# Side-chain replacements in an antibody Fv against At1g05835

The target is At1g05835, an uncharacterized protein from *Arabidopsis thaliana*. The site spans β-strands and adjoining loops, mixing charged side chains with exposed methionines, prolines and phenylalanines.

Target sequence: AICEGKSSEPAVRQTQVKWREGKKFRVEVMNKCPMCPIINLRLKCQGFPQSLVDPTFLRVLSSSAGNCVVNDGLPLSPMQTLSFNYSNTHQFALRPLSWSFQCE

Starting Fv: VH: QVQLVQSGAEVKKPGASVKVSCKASGYNFTDLHINWVRQATGQGLEWMGWIIPAVGYTGYAQKFQGRVTMTRNTSISTAYMELSSLRSEDTAVYYCARPLSLFPSKGLGYWGQGTTVTVSS VL: QSVLTQPPSVSAAPGQKVTISCSGSSSIFDFSAVSWYQQLPGTAPKLLIYDDSKRPSGIPDRFSGSKSGTSATLGITGLQTGDEADYYCGTAENRASNNWVFGGGTKLTVL

In silico complex, binder last:
């Protein structure tokens, strides 16, 4: 497959993990393309504050517009998962917003 | 039903190579990594590497870099692990395994039955 | 080379409860889920727990998992002689390569 269409949309999964001082969420972002690196991956991240996460994993470009960049837009290899966590009283909605595949 | 069926036992001499096969059924073979894990008698599980069947890309454990080659034939849904320059300490049961789903957080959910490789002079 | 440390053995009587620990660094446990595997004598490993605490279909609820800080725990209640097996924790590194690492294993004896 050339990773065109909806089935190649990157996957985002959140899992609440046990944490003694509030709630902690593990976020897994996956390039589902078996063939091409994904670049310039952005998530819809309405209201997400930068202070919750190291910007090298997720950089908040606009909290009000809900625009965040994953891995500074740098490539994720075919089928690679990037994982990070954050602590908050509530889970934020994080969904793919835009991306490109670097197929040669 | 997802199933991984491996080739039969092998007896090899030091310095030889062995190639173990793992035939997958019950799912689309190109959707998920195939992992290889070995276990010497009375020892724990030792991860050797993975292959992405769609493209043939691999990631090997440092210990096996230079001696292991993982390949596949997508037309018959089969993965292969070849270990060269065999030594007596390579005597082990070799397993193929597949994640439960796309995300590795869900664990290695399906395992082949294992292939015993014995290296003796 | 195990970055995940397990006790080599544990034992308990039928009907009792046992726990099996798996110690790892915070850099592993902050980013990666722990899974647990049962290996009955002469058989391939079988997934018991994934995502720290979730059971695959077909695994009875007397098997449980938890993770806190640098430690993960497999709990088994209502022990049966058929639970006598080796138990492994495992994790996949999610930051760089999806590589797997396993603990050294724990032999459970049911006496």

All structures and binding changes described here are computational predictions, not observations. Binder residues carry the prefix H: (heavy chain) or L: (light chain), while target residues have none. Numbering is sequential along each chain. Each variant is built on the best design so far, and replacements carry forward only where stated.

## 1. L:Ser32Trp

L:Ser32, in CDR-L1, only grazes Arg26. Grafting in tryptophan leaves the predicted grip about the same. The indole rests on Thr81 and Ser83, but losses elsewhere, including the salt bridge from L:Asp51 to Arg26, may cancel the benefit.

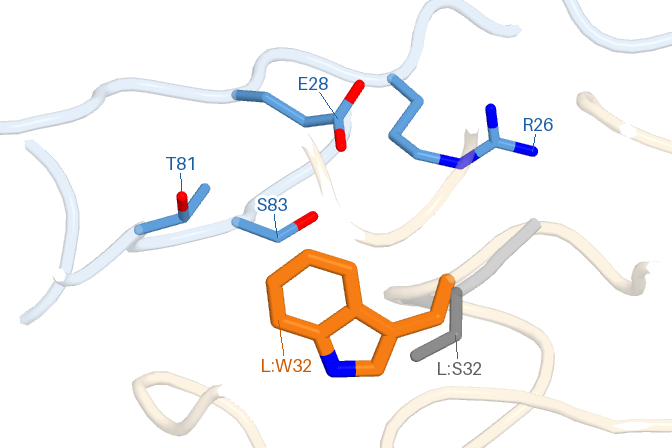
L:Ser32Trp near Arg26, Glu28, Thr81 and Ser83, with the old side chain gray, the new one orange and target residues blue. The close-ups each come from a single predicted structure, whose polar contacts are dashed; the text counts only contacts that most of the models share.

## 2. L:Phe31Tyr/L:Ala96Ile

L:Phe31 (CDR-L1) lies against Phe57 and Phe84, while L:Ala96 (CDR-L3) scarcely reaches Gln80. With both replaced, recognition is expected to continue largely unaltered. Tyrosine keeps the aromatic contacts and isoleucine meets Gln80 and Leu82, gains perhaps offset by a lost hydrogen bond from L:Asn98 to Met79.

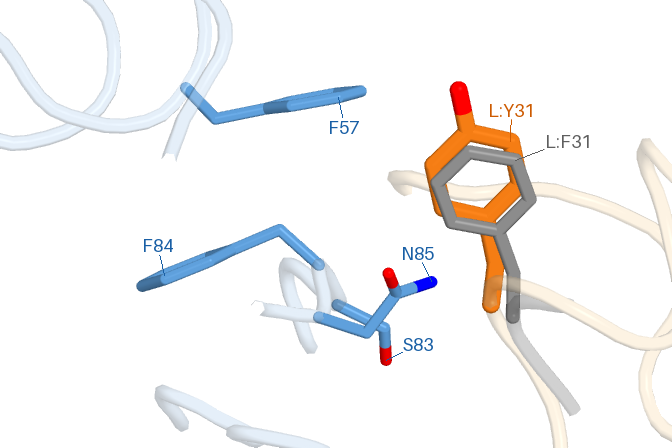
L:Phe31Tyr with Phe57, Ser83, Phe84 and Asn85.

## 3. L:Asp51Glu

L:Asp51, in CDR-L2, forms salt bridges with Arg13 and Arg26 and touches Thr15. Compared with the best design so far, the glutamate variant shows a loss of predicted affinity. It holds Arg13 but loses Arg26 and Thr15, suggesting that the extra methylene misplaces the charge.

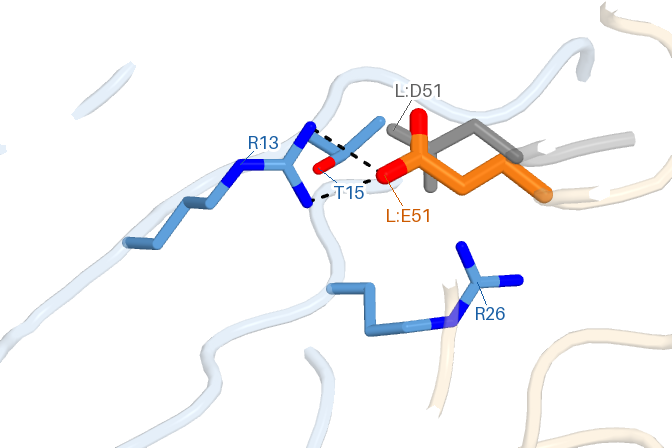
L:Asp51Glu with Arg13, Thr15 and Arg26.

## 4. L:Asn94Ser

L:Asn94, in CDR-L3, brushes Thr81, Leu82 and Ser83. The serine variant is predicted to bind about equally well. Serine makes no lasting contact, so this side chain probably contributes little.

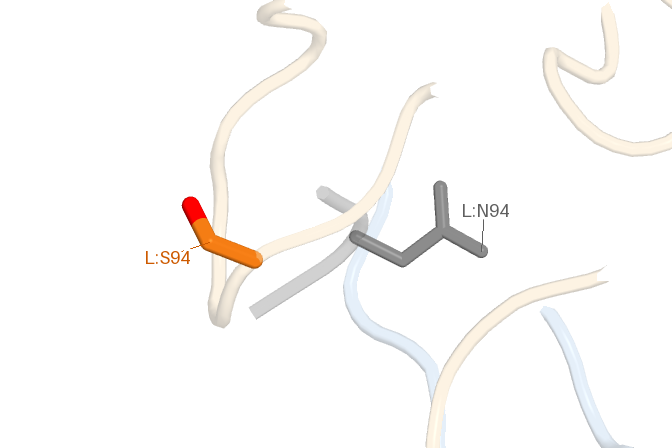
L:Asn94Ser, with the old binder overlaid on the new pose and no target residue near enough to draw.

## 5. L:Phe31Tyr

Besides touching Phe57 and Phe84, L:Phe31 hydrogen-bonds to Ser83 through its backbone. For tyrosine alone, the prediction signals an affinity gain, and the replacement is kept.

The aromatic contacts persist, and L:Arg95 now supplies a backbone bond to Ser83, although L:Asp30 loses its salt bridge to Lys24. The new hydroxyl has no evident partner, so the contacts do not readily explain the gain.

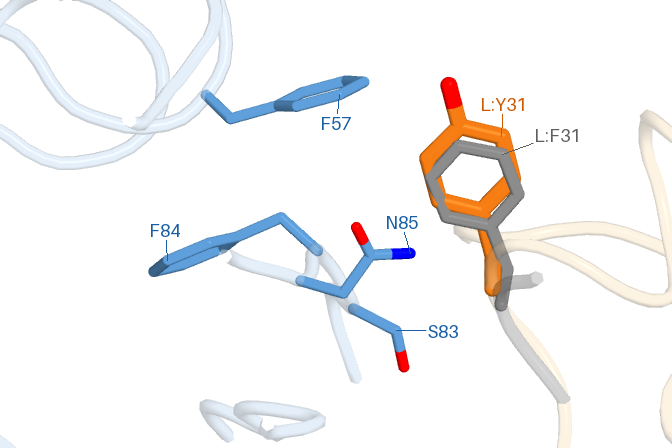
L:Phe31Tyr beside Phe57, Ser83, Phe84 and Asn85.

## 6. L:Ala96Tyr

L:Ala96 now engages only Gln80, through a backbone hydrogen bond. Tyrosine makes the binder superior in modelled binding and is carried forward. It retains that bond, lies against Phe57 and Leu82, and hydrogen-bonds to Asn71. A large ring with a polar tip seems to suit this hydrophobic patch and its polar rim.

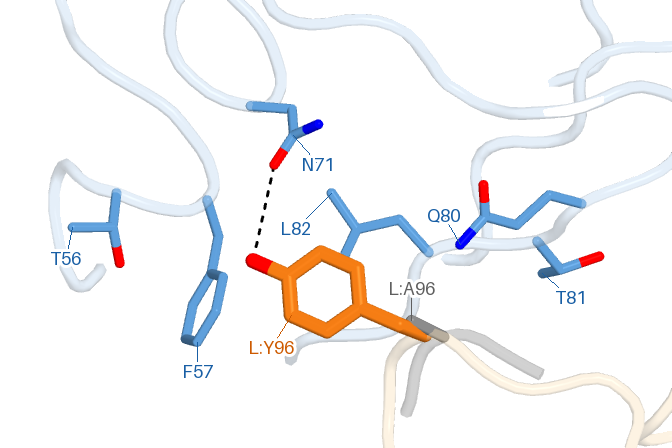
L:Ala96Tyr with Phe57, Asn71, Gln80 and Leu82.

## 7. L:Ser32Trp

L:Ser32 still makes only glancing contact with Arg26. Adding tryptophan in this background probably loosens the predicted grip. The ring meets Glu28, Thr81 and Ser83, but H:Ser105 loses its hydrogen bond to Arg13, as in variant 1. Bulk here may disturb the neighboring polar network.

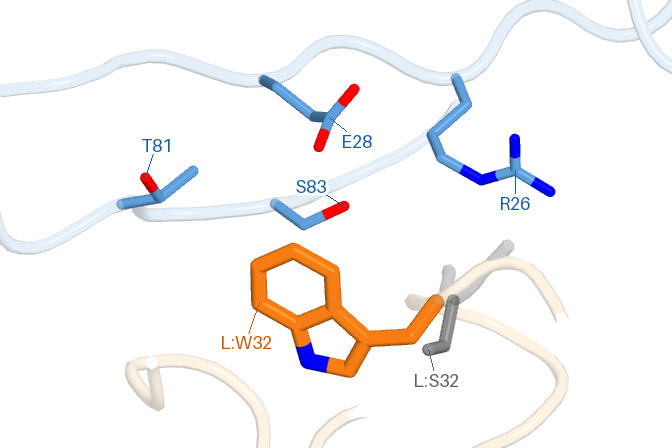
L:Ser32Trp with Arg26, Glu28, Thr81 and Ser83.

## 8. H:Ile52Val

H:Ile52, in CDR-H2, sits against Pro78 and Met79. Should it become valine, recognition is predicted to deteriorate. Valine keeps Met79 but loses Pro78, so isoleucine's extra carbon probably helps fill this nonpolar space.

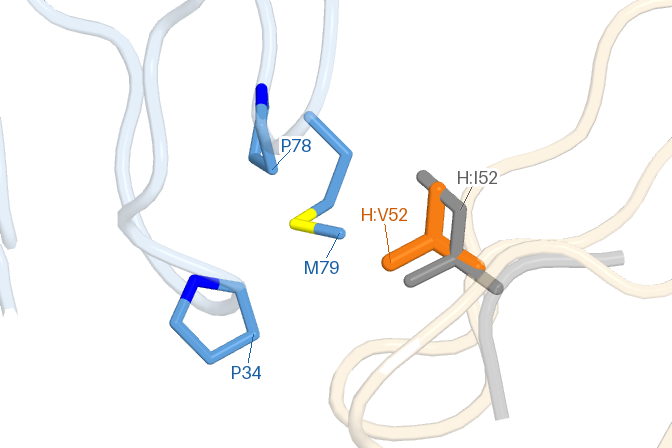
H:Ile52Val with Pro34, Pro78 and Met79.

## 9. H:Val55Ser

H:Val55, also in CDR-H2, rests on Pro34 and Met35. The serine variant is computed to bind better and becomes the best design so far. Serine still touches Met35 and adds a hydrogen bond to the Pro34 backbone, plausibly satisfying a loop carbonyl that valine cannot.

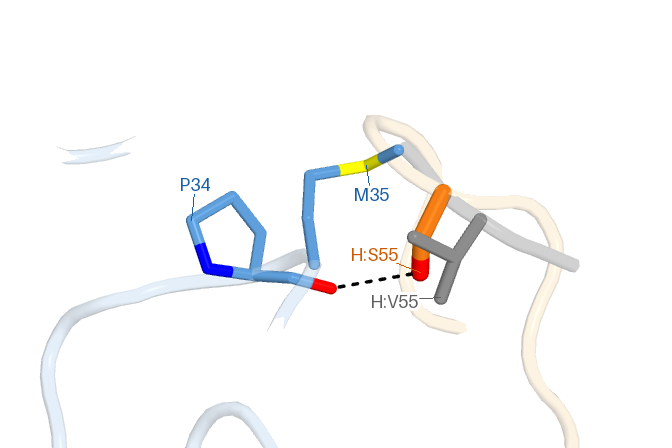
H:Val55Ser with Pro34 and Met35.

## 10. H:Ser55Leu

H:Ser55 bonds to the Pro34 backbone and touches Met35. For leucine, the prediction points to an affinity loss. The Met35 contact survives but the bond does not, supporting the view that a hydroxyl matters more here than hydrophobic surface.

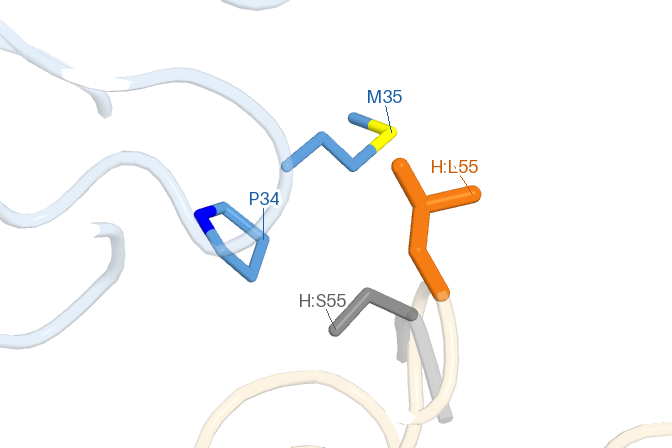
H:Ser55Leu with Pro34 and Met35.

## 11. H:His33Glu/H:Ile52Val

H:His33 (CDR-H1) leans on Met79, and H:Ile52 now touches Pro34, Pro78 and Met79. Replacing both makes the binder far inferior in predicted binding. Glutamate hardly reaches Met79, valine again loses Pro78, and H:Tyr57 releases Met35. A carboxylate probably suits methionine poorly, but valine is unfavorable alone, so glutamate cannot take all the blame.

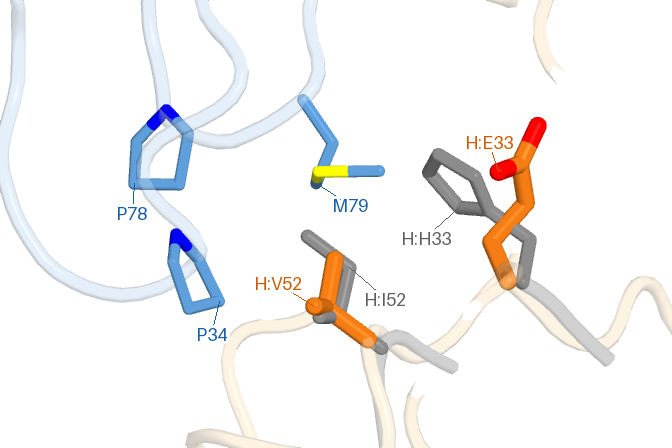
H:His33Glu/H:Ile52Val with Pro34, Pro78 and Met79.

## 12. H:Ala54Phe

H:Ala54, in CDR-H2, touches Pro34. Introducing phenylalanine probably weakens the modelled grip. The ring reaches both Pro34 and Met35, while the Met30 contact passes from H:Leu102 to H:Phe103. These contacts give no clear reason for a loss.

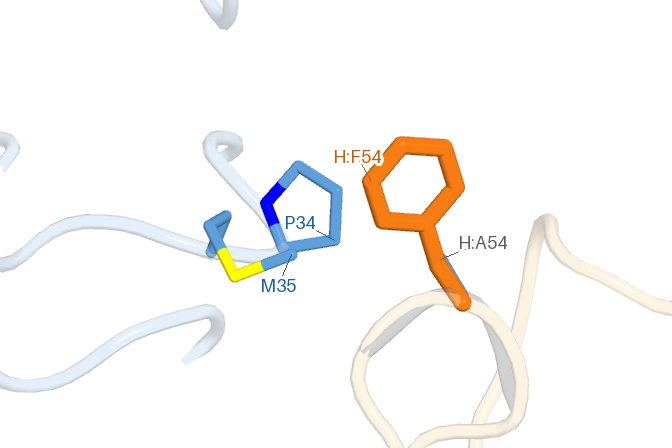
H:Ala54Phe with Pro34 and Met35.

## 13. L:Arg95Met/L:Tyr96Thr

In CDR-L3, L:Arg95 hydrogen-bonds to Thr56, touches Phe57 and pairs backbones with Ser83, while L:Tyr96 covers Leu82 and bonds to Gln80 through its backbone. If both are replaced, recognition is expected to worsen. The backbone bonds remain and methionine meets Phe57 and Ser83, but the Thr56 and Leu82 contacts vanish. Either replacement could be responsible.

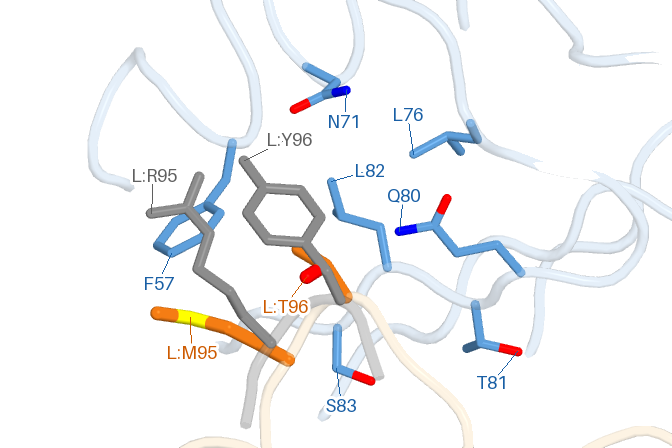
L:Arg95Met/L:Tyr96Thr with Phe57, Gln80, Leu82 and Ser83.

## 14. H:Leu102Val/L:Tyr31Phe

H:Leu102 (CDR-H3) contacts Met30 and Lys32, and L:Tyr31 now contacts Phe57 and Ser83. Against the best design so far, this variant gains predicted affinity, and both replacements are kept.

Valine retains only Met30 and phenylalanine only Ser83. The benefit may be indirect, since H:Phe103 reaches Val12 and L:Asp51 no longer sits close to the like-charged Glu28.

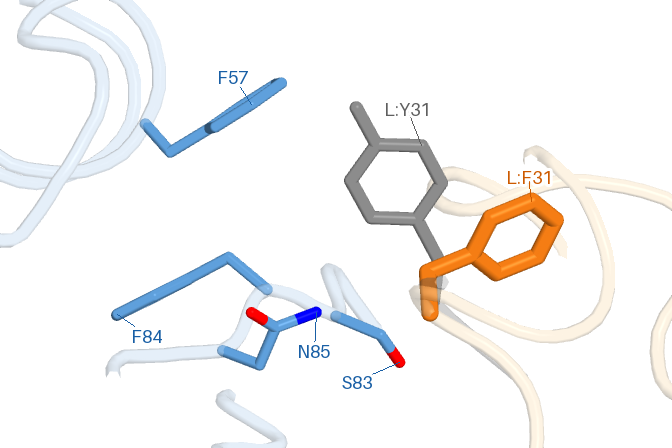
L:Tyr31Phe with Phe57, Ser83, Phe84 and Asn85.

## 15. H:Val102Leu

H:Val102 touches Met30. With leucine restored, the variant is predicted to bind about the same, so valine stays. Leucine regains Lys32 as H:Phe103 loses Val12. The tie suggests that L:Tyr31Phe drives the preceding gain and, given variant 5, that the preferred ring depends on the rest of the binder.

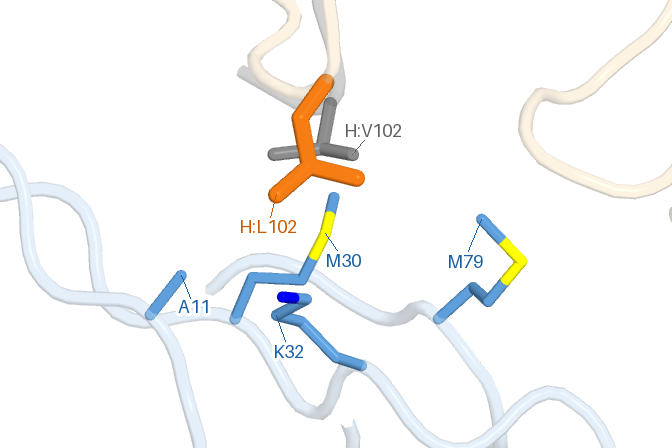
H:Val102Leu with Ala11, Met30, Lys32 and Met79.

## 16. L:Asp30Tyr

L:Asp30, in CDR-L1, now forms a salt bridge with Lys24 and hydrogen bonds with Asn85. For tyrosine, the prediction indicates an affinity loss. The ring lies against Trp19, Lys24 and Asn85, which apparently fails to repay the lost salt bridge and side-chain hydrogen bond. L:Arg95 also loses its bonds to Ser83.

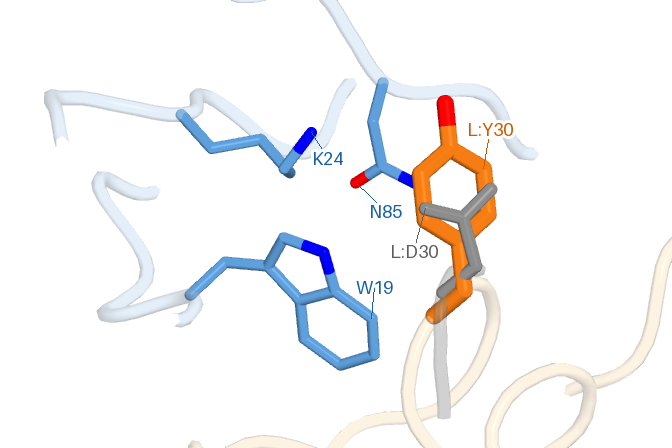
L:Asp30Tyr with Trp19, Lys24 and Asn85.

## 17. L:Asp51Tyr

L:Asp51 pairs with Arg13 and Arg26 and touches Thr15. Tyrosine leaves the binder far inferior in computed affinity. It keeps Thr15 and hydrogen-bonds to Arg13, but both salt bridges disappear. A neutral ring is presumably a poor substitute for a carboxylate between two arginines.

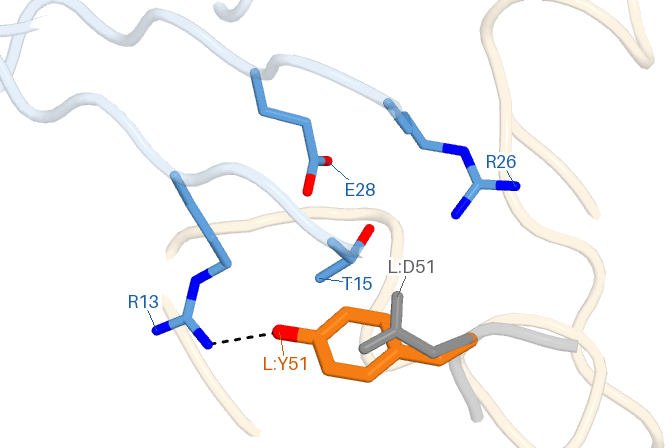
L:Asp51Tyr with Arg13, Thr15, Arg26 and Glu28.

## The resulting design and what the target favors

The best design overall is variant 14, which is predicted to bind far better than the start. It carries H:Val55Ser/H:Leu102Val/L:Ala96Tyr, with the starting L:Phe31 restored.

Final Fv: VH: QVQLVQSGAEVKKPGASVKVSCKASGYNFTDLHINWVRQATGQGLEWMGWIIPASGYTGYAQKFQGRVTMTRNTSISTAYMELSSLRSEDTAVYYCARPLSVFPSKGLGYWGQGTTVTVSS VL: QSVLTQPPSVSAAPGQKVTISCSGSSSIFDFSAVSWYQQLPGTAPKLLIYDDSKRPSGIPDRFSGSKSGTSATLGITGLQTGDEADYYCGTAENRYSNNWVFGGGTKLTVL

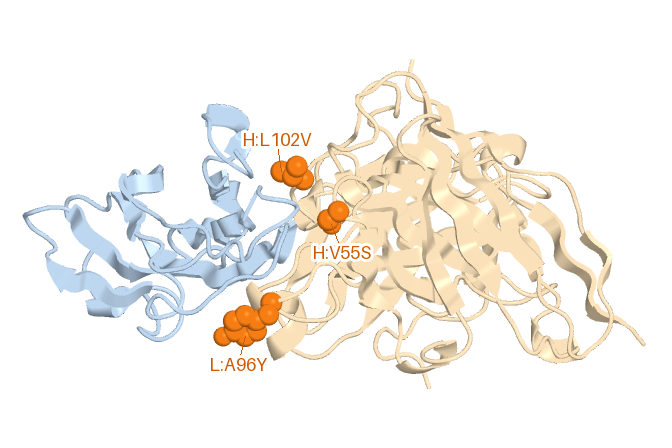
The final complex, with the target pale blue, the binder pale orange and side chains that differ from the start as orange spheres.

Along the target's strands, the predictions favor well-placed carboxylates: L:Asp51 for Arg13 and Arg26, and L:Asp30 for Lys24. H:Ser105 adds hydrogen bonds to Arg13 and Glu28, with H:Phe103 packed alongside. Over Phe57 and Leu82 they favor the ring of L:Tyr96, next to L:Arg95 and its backbone pairing with Ser83.

Around Pro34, Met35, Pro78 and Met79, the preference is for close packing by H:Ile52, supported by H:His33 and H:Tyr57, a small hydrogen-bond donor at H:55 and probably a small residue at H:54. Valine and leucine both serve at H:102, while the choice of phenylalanine or tyrosine at L:31 depends on context.

The predictions argue against lengthening L:Asp51, exchanging it or L:Asp30 for a neutral ring, shortening H:Ile52 or making H:55 hydrophobic, and tryptophan at L:32 offers no benefit. Added bulk appears most useful where it reaches hydrophobic surface while leaving the polar pairings intact.